User: A lone tyrosine stands among leucines and prolines at a mostly helical site on the target, a bacterial PIN domain-containing protein.

The target sequence is: MDKTKPVVVADAGPIIHLDELGCLDVLADFDKVYVPEAVWQEVLIHRPRAMAAFSALFVRQSPAKISPLVTALTPLYTLHSGEQEALHLCIEFGDSLLLTDDTAARLAAKGLDIAAHGTLGLLVRAIRRQSRSKTEVLALLSAIPTQTTLHIRPSLLAEVIAQVEAGAK

The starting minibinder is: SELAREKRRLERRLSPEDARLVLAVLAVLAAEGMSESGLIDIARYVVERGLSPEARRGMRRFLEANPEFYRAFQ

Co-folded model of the target and the binder:
């Protein structure tokens, strides 16, 4: 039975930004979140206590094999080492979900048929998962420009806020 | 086809050398099993943003390490 839940692999962005917002706990309803070595080091540099506060959730694991697809995509998208390791690991698992805020990494994942969620999508998901109310998520979204290092176009953020206000999922 | 259209846009927007590099790497991706929709998304990404010097160098290094694909493309 049971399989069907994808294995979750994270790039650094969502971990860093959810911790900057004080809501890294929204990831707790995943069973495990796999974090490759380059990603682990990047999170430690920016938010040294984030993963330790949720030590049962985060698993430090790097890919054992190099995928030719990720190798070919790397120069096209100028993928950095954390993104490369995360994508290689997603391919090793076979049925995986990538957490990333990077546009290039999301497009690479799409081309590899790997589902991806960013920080905004994870906050909206928190409403559906009932770990946060609509009002709480609106406050978190509004805090992004002043409380995080996530760079996001104001028009995109405004659109997500409007969709949450309208009750869109 | 839609992929052929996007490849022509690459050729119009990029220098002849840059277009050749991108098309060669797309051919490697196709040979490794990437879908046409994935190839189209990549072509659109490159048309929208152009090639940075870093991306150009990276593609050149990749193709030099994989000469069978580069020569087969052209």
């Amino acid at each position: 039975m049971d399989k069907t839940k994808p294995v979750v692999v994270a790039d650094a962005g969502p971990i860093i930004h959810l911790d900057e917002l004080g809501c890294l706990d929204v990831l707790a309803d995943f069973d495990k979140v796999y974090v490759p070595e380059a990603v682990w080091q990047e999170v430690l540099i920016h938010r040294p206590r984030a993963m330790a506060a949720f030590s049962a959730l985060f698993v430090r694991q790097s890919p054992a094999k190099i995928s030719p697809l990720v190798t070919a995509l790397t120069p096209l998208y100028t993928l950095h080492s954390g993104e490369q390791e995360a994508l290689h690991l997603c391919i090793e698992f076979g049925d995986s979900l990538l957490l990333t805020d990077d546009t290039a990494a999301r497009l690479a994942a799409k081309g590899l048929d790997i589902a991806a969620h960013g920080t905004l999508g994870l906050l909206v998901r928190a409403i559906r998962r009932q770990s946060r109310s609509k009002t709480e998520v609106l406050a978190l979204l509004s805090a992004i420009p002043t409380q995080t290092t996530l760079h996001i176009r104001p028009s995109l953020l405004a659109e997500v806020i409007a969709q949450v206000e309208a009750g869109a999922k | 086809s839609e992929l052929a259209r996007e490849k022509r846009r690459l050729e119009r927007r990029l220098s002849p050398e840059d277009a050749r590099l991108v098309l060669a790497v797309l051919a490697v991706l196709a040979a490794e099993g990437m879908s046409e929709s994935g190839l189209i998304d990549i072509a659109r990404y490159v048309v929208e943003r152009g090639l940075s010097p870093e991306a150009r160098r990276g593609m050149r290094r990749f193709l030099e390490a994989n000469p069978e694909f580069y020569r087969a493309f052209q």

How do the two meet?

Reply: Everything said here about structure and binding is computed, not measured. The binder's second, third and fourth helices lie against the target's Pro68 to Thr78, with further contacts from Leu107 to Gly111. Each variant is compared with the baseline, the best design so far.

User: What would you expect from E32H?

Reply: Stronger predicted binding, so it becomes the baseline. In the binder's second helix, His32 rests on the target's Pro68 and Leu69, as glutamate does. A largely uncharged ring may suit these nonpolar neighbours better than a carboxylate.

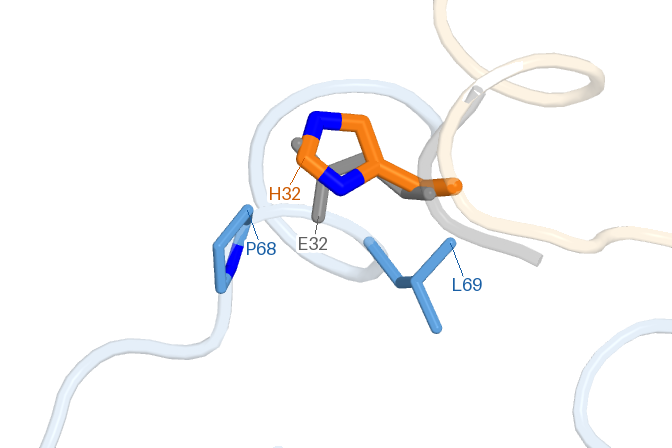
E32H beside the target's Pro68 and Leu69, with the old side chain gray, the new one orange and target residues blue. The close-ups each come from a single predicted structure, whose polar contacts are dashed; the text counts only contacts that most of the models share.

User: Would Y45E hurt the binder's grip?

Reply: No, it is predicted to improve it, and is carried forward. In the third helix, Tyr45 lies against the target's Tyr77 and Leu107, while Glu45 packs only against Leu107. The binder's Met34, Ile42 and Val46 gain contacts with the target's Leu112, Gly111 and Leu76, respectively, though others go, including the salt bridge from binder Asp41 to target Lys110. Removing the bulky ring may let the helix settle differently.

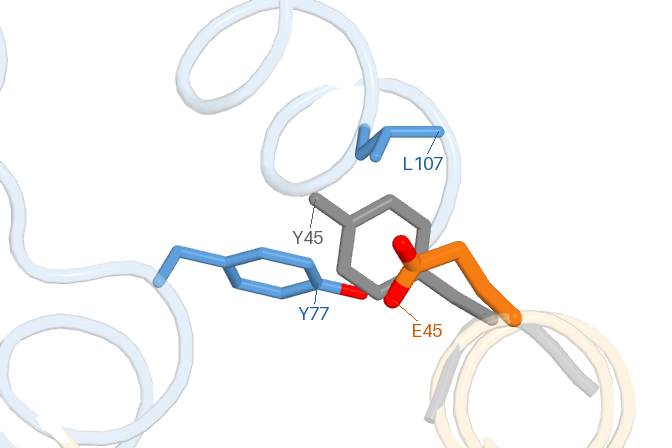
Y45E near the target's Tyr77 and Leu107, with the old binder laid onto the new pose.

User: Does M59Q keep, gain or lose binding?

Reply: It is likely to lose a great deal. Gln59, in the fourth helix, still reaches the target's Pro75 and Leu76, but presumably these greasy partners offer its polar amide little in return for the water it sheds.

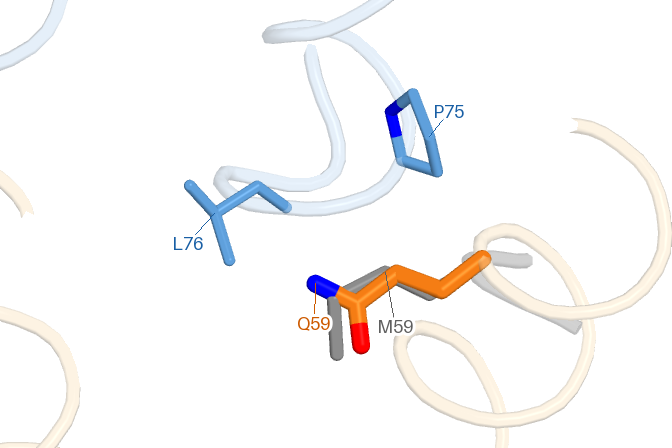
M59Q with the target's Pro75 and Leu76.

User: Does I42A reduce binding?

Reply: Yes, the predictions say it does. Ile42, in the third helix, sits against the target's Gly111, whereas alanine only grazes Leu76 and Tyr77. The salt bridge to Lys110 returns, but the binder's Met34 loses the target's Leu112 and its Met59 loses Leu76. Isoleucine's bulk probably supports the surrounding packing.

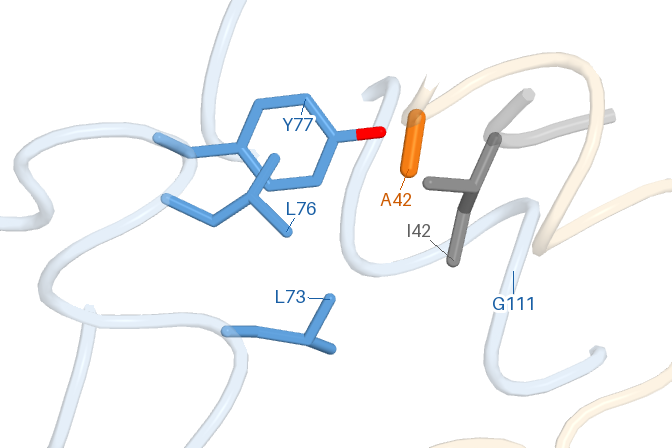
I42A among the target's Leu73, Leu76, Tyr77 and Gly111.

User: Which way does binding move with G58M?

Reply: Sharply downward, as modelled. Gly58, in the fourth helix, just brushes the target's Pro75, and with methionine no reliable binding arrangement emerges. There may be too little room for a long side chain.

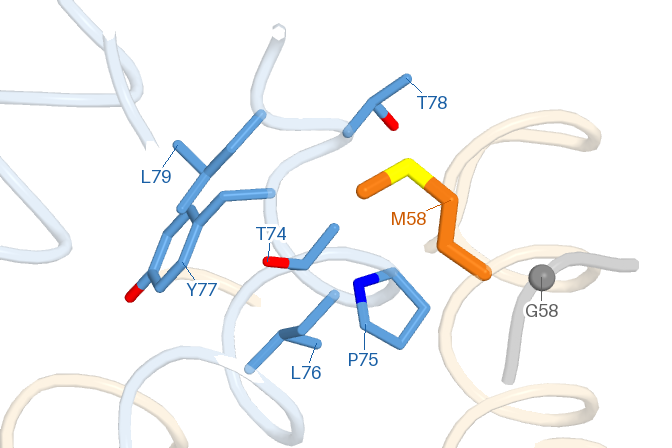
G58M laid onto the earlier design's pose, near the target's Thr74 to Leu79.

User: What should I expect from M34L?

Reply: Weaker binding, probably. From a binder loop, Met34 touches the target's Leu73, Gly111 and Leu112, while leucine keeps only Leu112. The shorter, branched side chain seems to cover less of the patch.

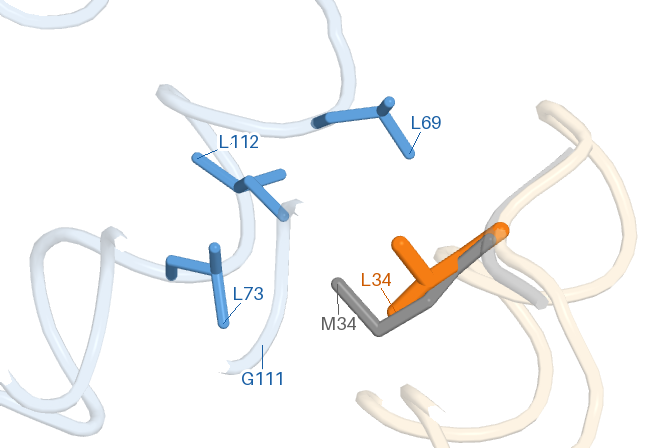
M34L with the target's Leu69, Leu73, Gly111 and Leu112.

User: Would L23M+G58M+M59Q hurt the grip?

Reply: Yes, the predicted weakening is large. Binder position 23, in the second helix, makes no consistent contact either way. Met58 now lies against the target's Thr74, Pro75 and Thr78, but Gln59 loses Leu76 and hardly reaches Pro75, and the binder's Met34 loses Leu73. G58M and M59Q each fare badly alone, so both may contribute.

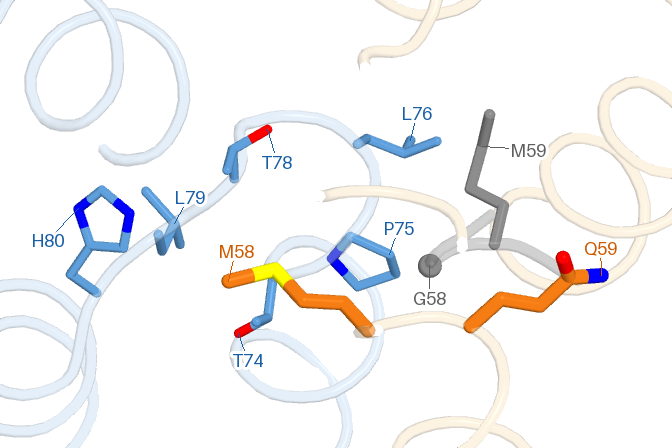
G58M and M59Q near the target's Thr74, Pro75, Leu76 and Thr78.

User: Is V46D+E54T+M59I expected to keep, gain or lose binding?

Reply: It is likely to keep about the same binding, so the baseline stays. Asp46, in the third helix, retains valine's contact with the target's Leu76. Thr54, in the fourth, skims Thr78 as glutamate does. Ile59 preserves packing on Pro75 and Leu76, suggesting that another aliphatic residue can serve there, although the three effects could offset one another.

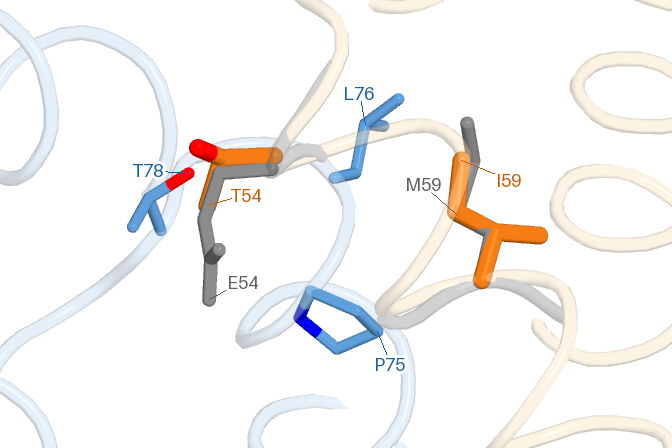
M59I and E54T beside the target's Pro75, Leu76 and Thr78.

User: Does L14F+M34L+A65K reduce binding?

Reply: No, it increases predicted binding, and all three substitutions enter the baseline. Binder positions 14, in a loop, and 65, in the fourth helix, have no regular target contact before or after. Leu34 again holds only the target's Leu112, while the binder's Ile42 regains Leu73. Since M34L alone does worse, one or both of its companions apparently matter, but the contacts do not show how.

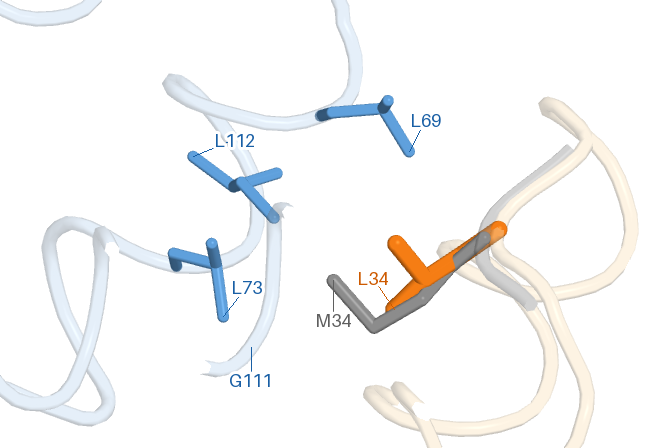
M34L near the target's Leu69, Leu73, Gly111 and Leu112.

User: For F69Y, what is the direction of any change?

Reply: Essentially none is predicted, and it is not kept. Neither ring at this position in the binder's fifth helix engages the target consistently, which may be why the added hydroxyl matters little.

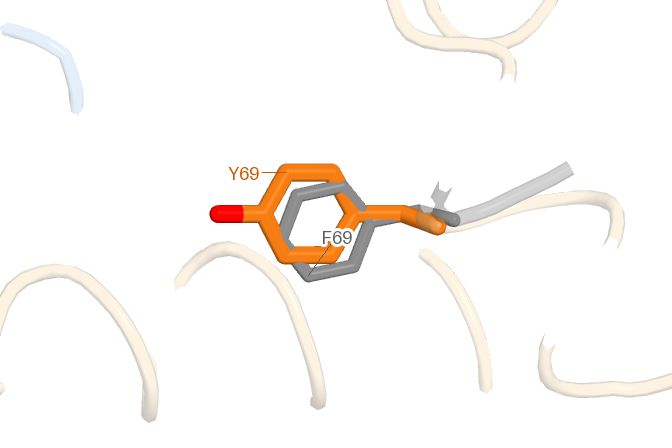
F69Y, with no target residue close enough to be drawn.

User: What would you expect if G38A were applied?

Reply: Roughly unchanged binding in the model, so the baseline stands. Glycine and alanine, in the third helix, both only graze the target's Gly111. The binder's Leu34 trades the target's Leu112 for Leu69, its Ile42 loses Leu73, and its Glu45 loses a hydrogen bond that it makes to Tyr77 in the current baseline. The methyl seems tolerated despite this reshuffling.

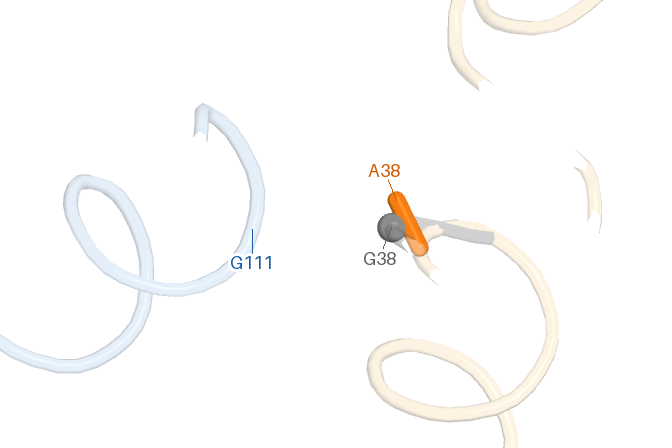
G38A next to the target's Gly111.

User: Would M59F weaken the binder's hold?

Reply: Yes, severely, according to the predictions. Phenylalanine keeps the target's Leu76 but loses Pro75, and the binder shifts. Its Val25 and Leu29 both leave the target's Ala72, and the hydrogen bond to Tyr77 goes. Being hydrophobic is apparently not enough here, as a broad, rigid ring may not fit where methionine does.

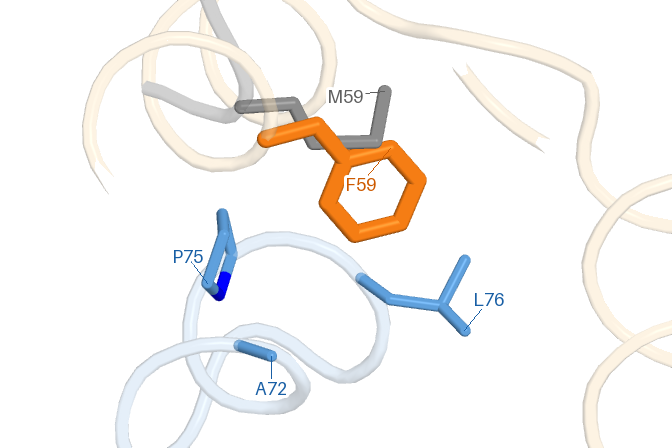
M59F near the target's Ala72, Pro75 and Leu76, with the old binder laid onto the new pose.

User: Does G58I keep, gain or lose binding?

Reply: It is expected to lose heavily. Replacing glycine's light touch on the target's Pro75 with a branched side chain leaves no trustworthy model of the complex. As with methionine, crowding is a plausible cause.

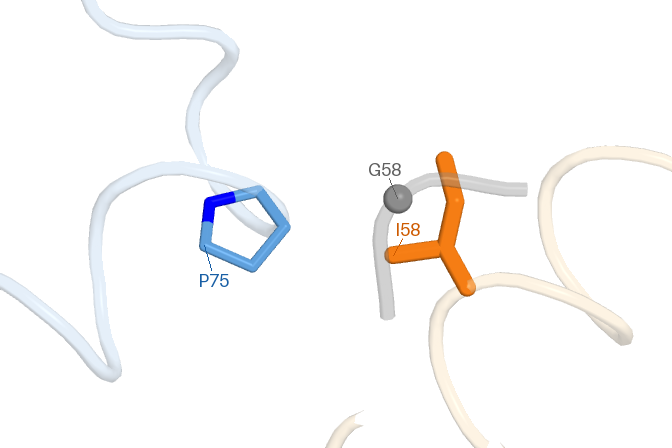
G58I beside the target's Pro75.

User: Does V25K+L29I+D41N reduce binding?

Reply: Yes, predicted binding falls steeply. In the baseline's second helix, Val25 rests on the target's Ala72, and Leu29 on Leu69, Ala72 and Leu73. Asp41, in the third, scarcely meets Lys110. The variant cannot be placed with confidence. A charged lysine facing a nonpolar surface is a suspect, but no substitution is isolated.

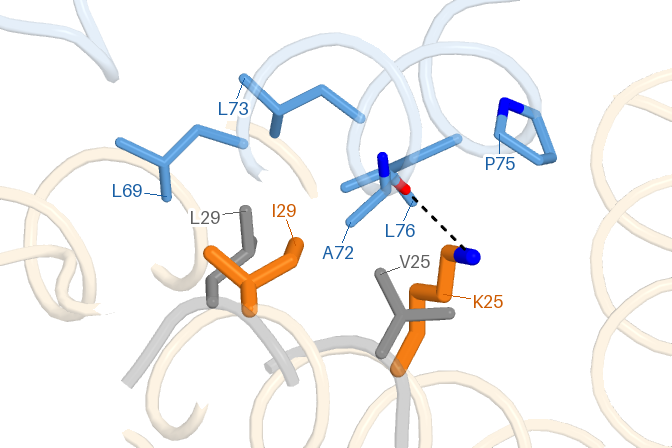
L29I and V25K facing the target's Leu69, Ala72, Leu73, Pro75 and Leu76.

User: In which direction does A55Y take binding?

Reply: Far downward, in the predictions. Ala55, in the fourth helix, lightly touches the target's Pro75, Leu76 and Thr78, and tyrosine yields no dependable pose. Those faint contacts probably mark a tight space that cannot take a ring.

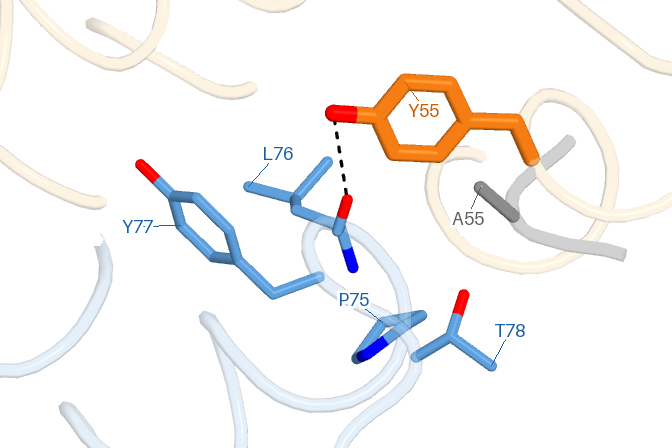
A55Y near the target's Pro75, Leu76, Tyr77 and Thr78.

User: What would you expect from L23F+E45Y+F73Y?

Reply: Much weaker predicted binding. Binder positions 23 and 73, in the second and fifth helices, make no lasting target contact before or after. Tyr45 keeps the target's Leu107 and replaces the hydrogen bond to Tyr77 with packing. The Lys110 salt bridge returns, but the binder's Ile42 loses the target's Gly111 and its Phe62 loses Pro75. This agrees with the earlier preference for glutamate, though the other substitutions may share the blame.

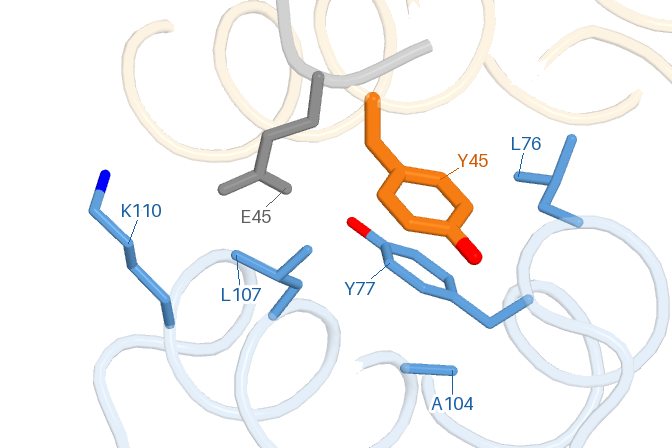
E45Y among the target's Leu76, Tyr77, Ala104, Leu107 and Lys110.

User: Which design is best overall?

Reply: The one carrying L14F+E32H+M34L+Y45E+A65K, which has a confidently modelled interface and is predicted to bind far better than the start.

Its sequence is: SELAREKRRLERRFSPEDARLVLAVLAVLAAHGLSESGLIDIAREVVERGLSPEARRGMRRFLEKNPEFYRAFQ

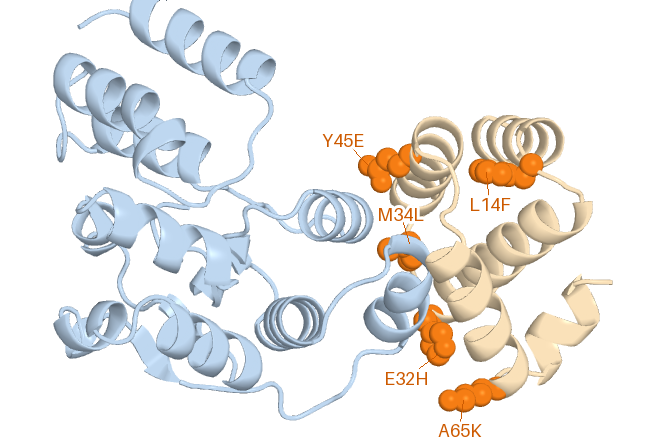
The final complex, with the target pale blue, the binder pale orange and side chains that differ from the start as orange spheres.

User: So what does this target want from a binder?

Reply: The predictions favor nonpolar side chains along the target's Pro68 to Leu76. The binder's Val25, Leu29 and Phe62 gather around Ala72, and its Val46 meets Leu76. Position 59 covers Pro75 and Leu76 and suits methionine, or possibly isoleucine. Position 42, against Leu73 and Gly111, prefers isoleucine to alanine.

Around that core, histidine is favored over glutamate at binder position 32. Glutamate is favored over tyrosine at 45, where it can hydrogen bond to the target's Tyr77 and joins the binder's Arg49 against Leu107. Leucine at 34 is favored only in company with Phe14 and Lys65.

The predictions argue against bulk at binder positions 55 and 58, glutamine or phenylalanine at 59 and, less certainly, lysine at 25. They give little reason to pursue the salt bridge to the target's Lys110, which the best design does without.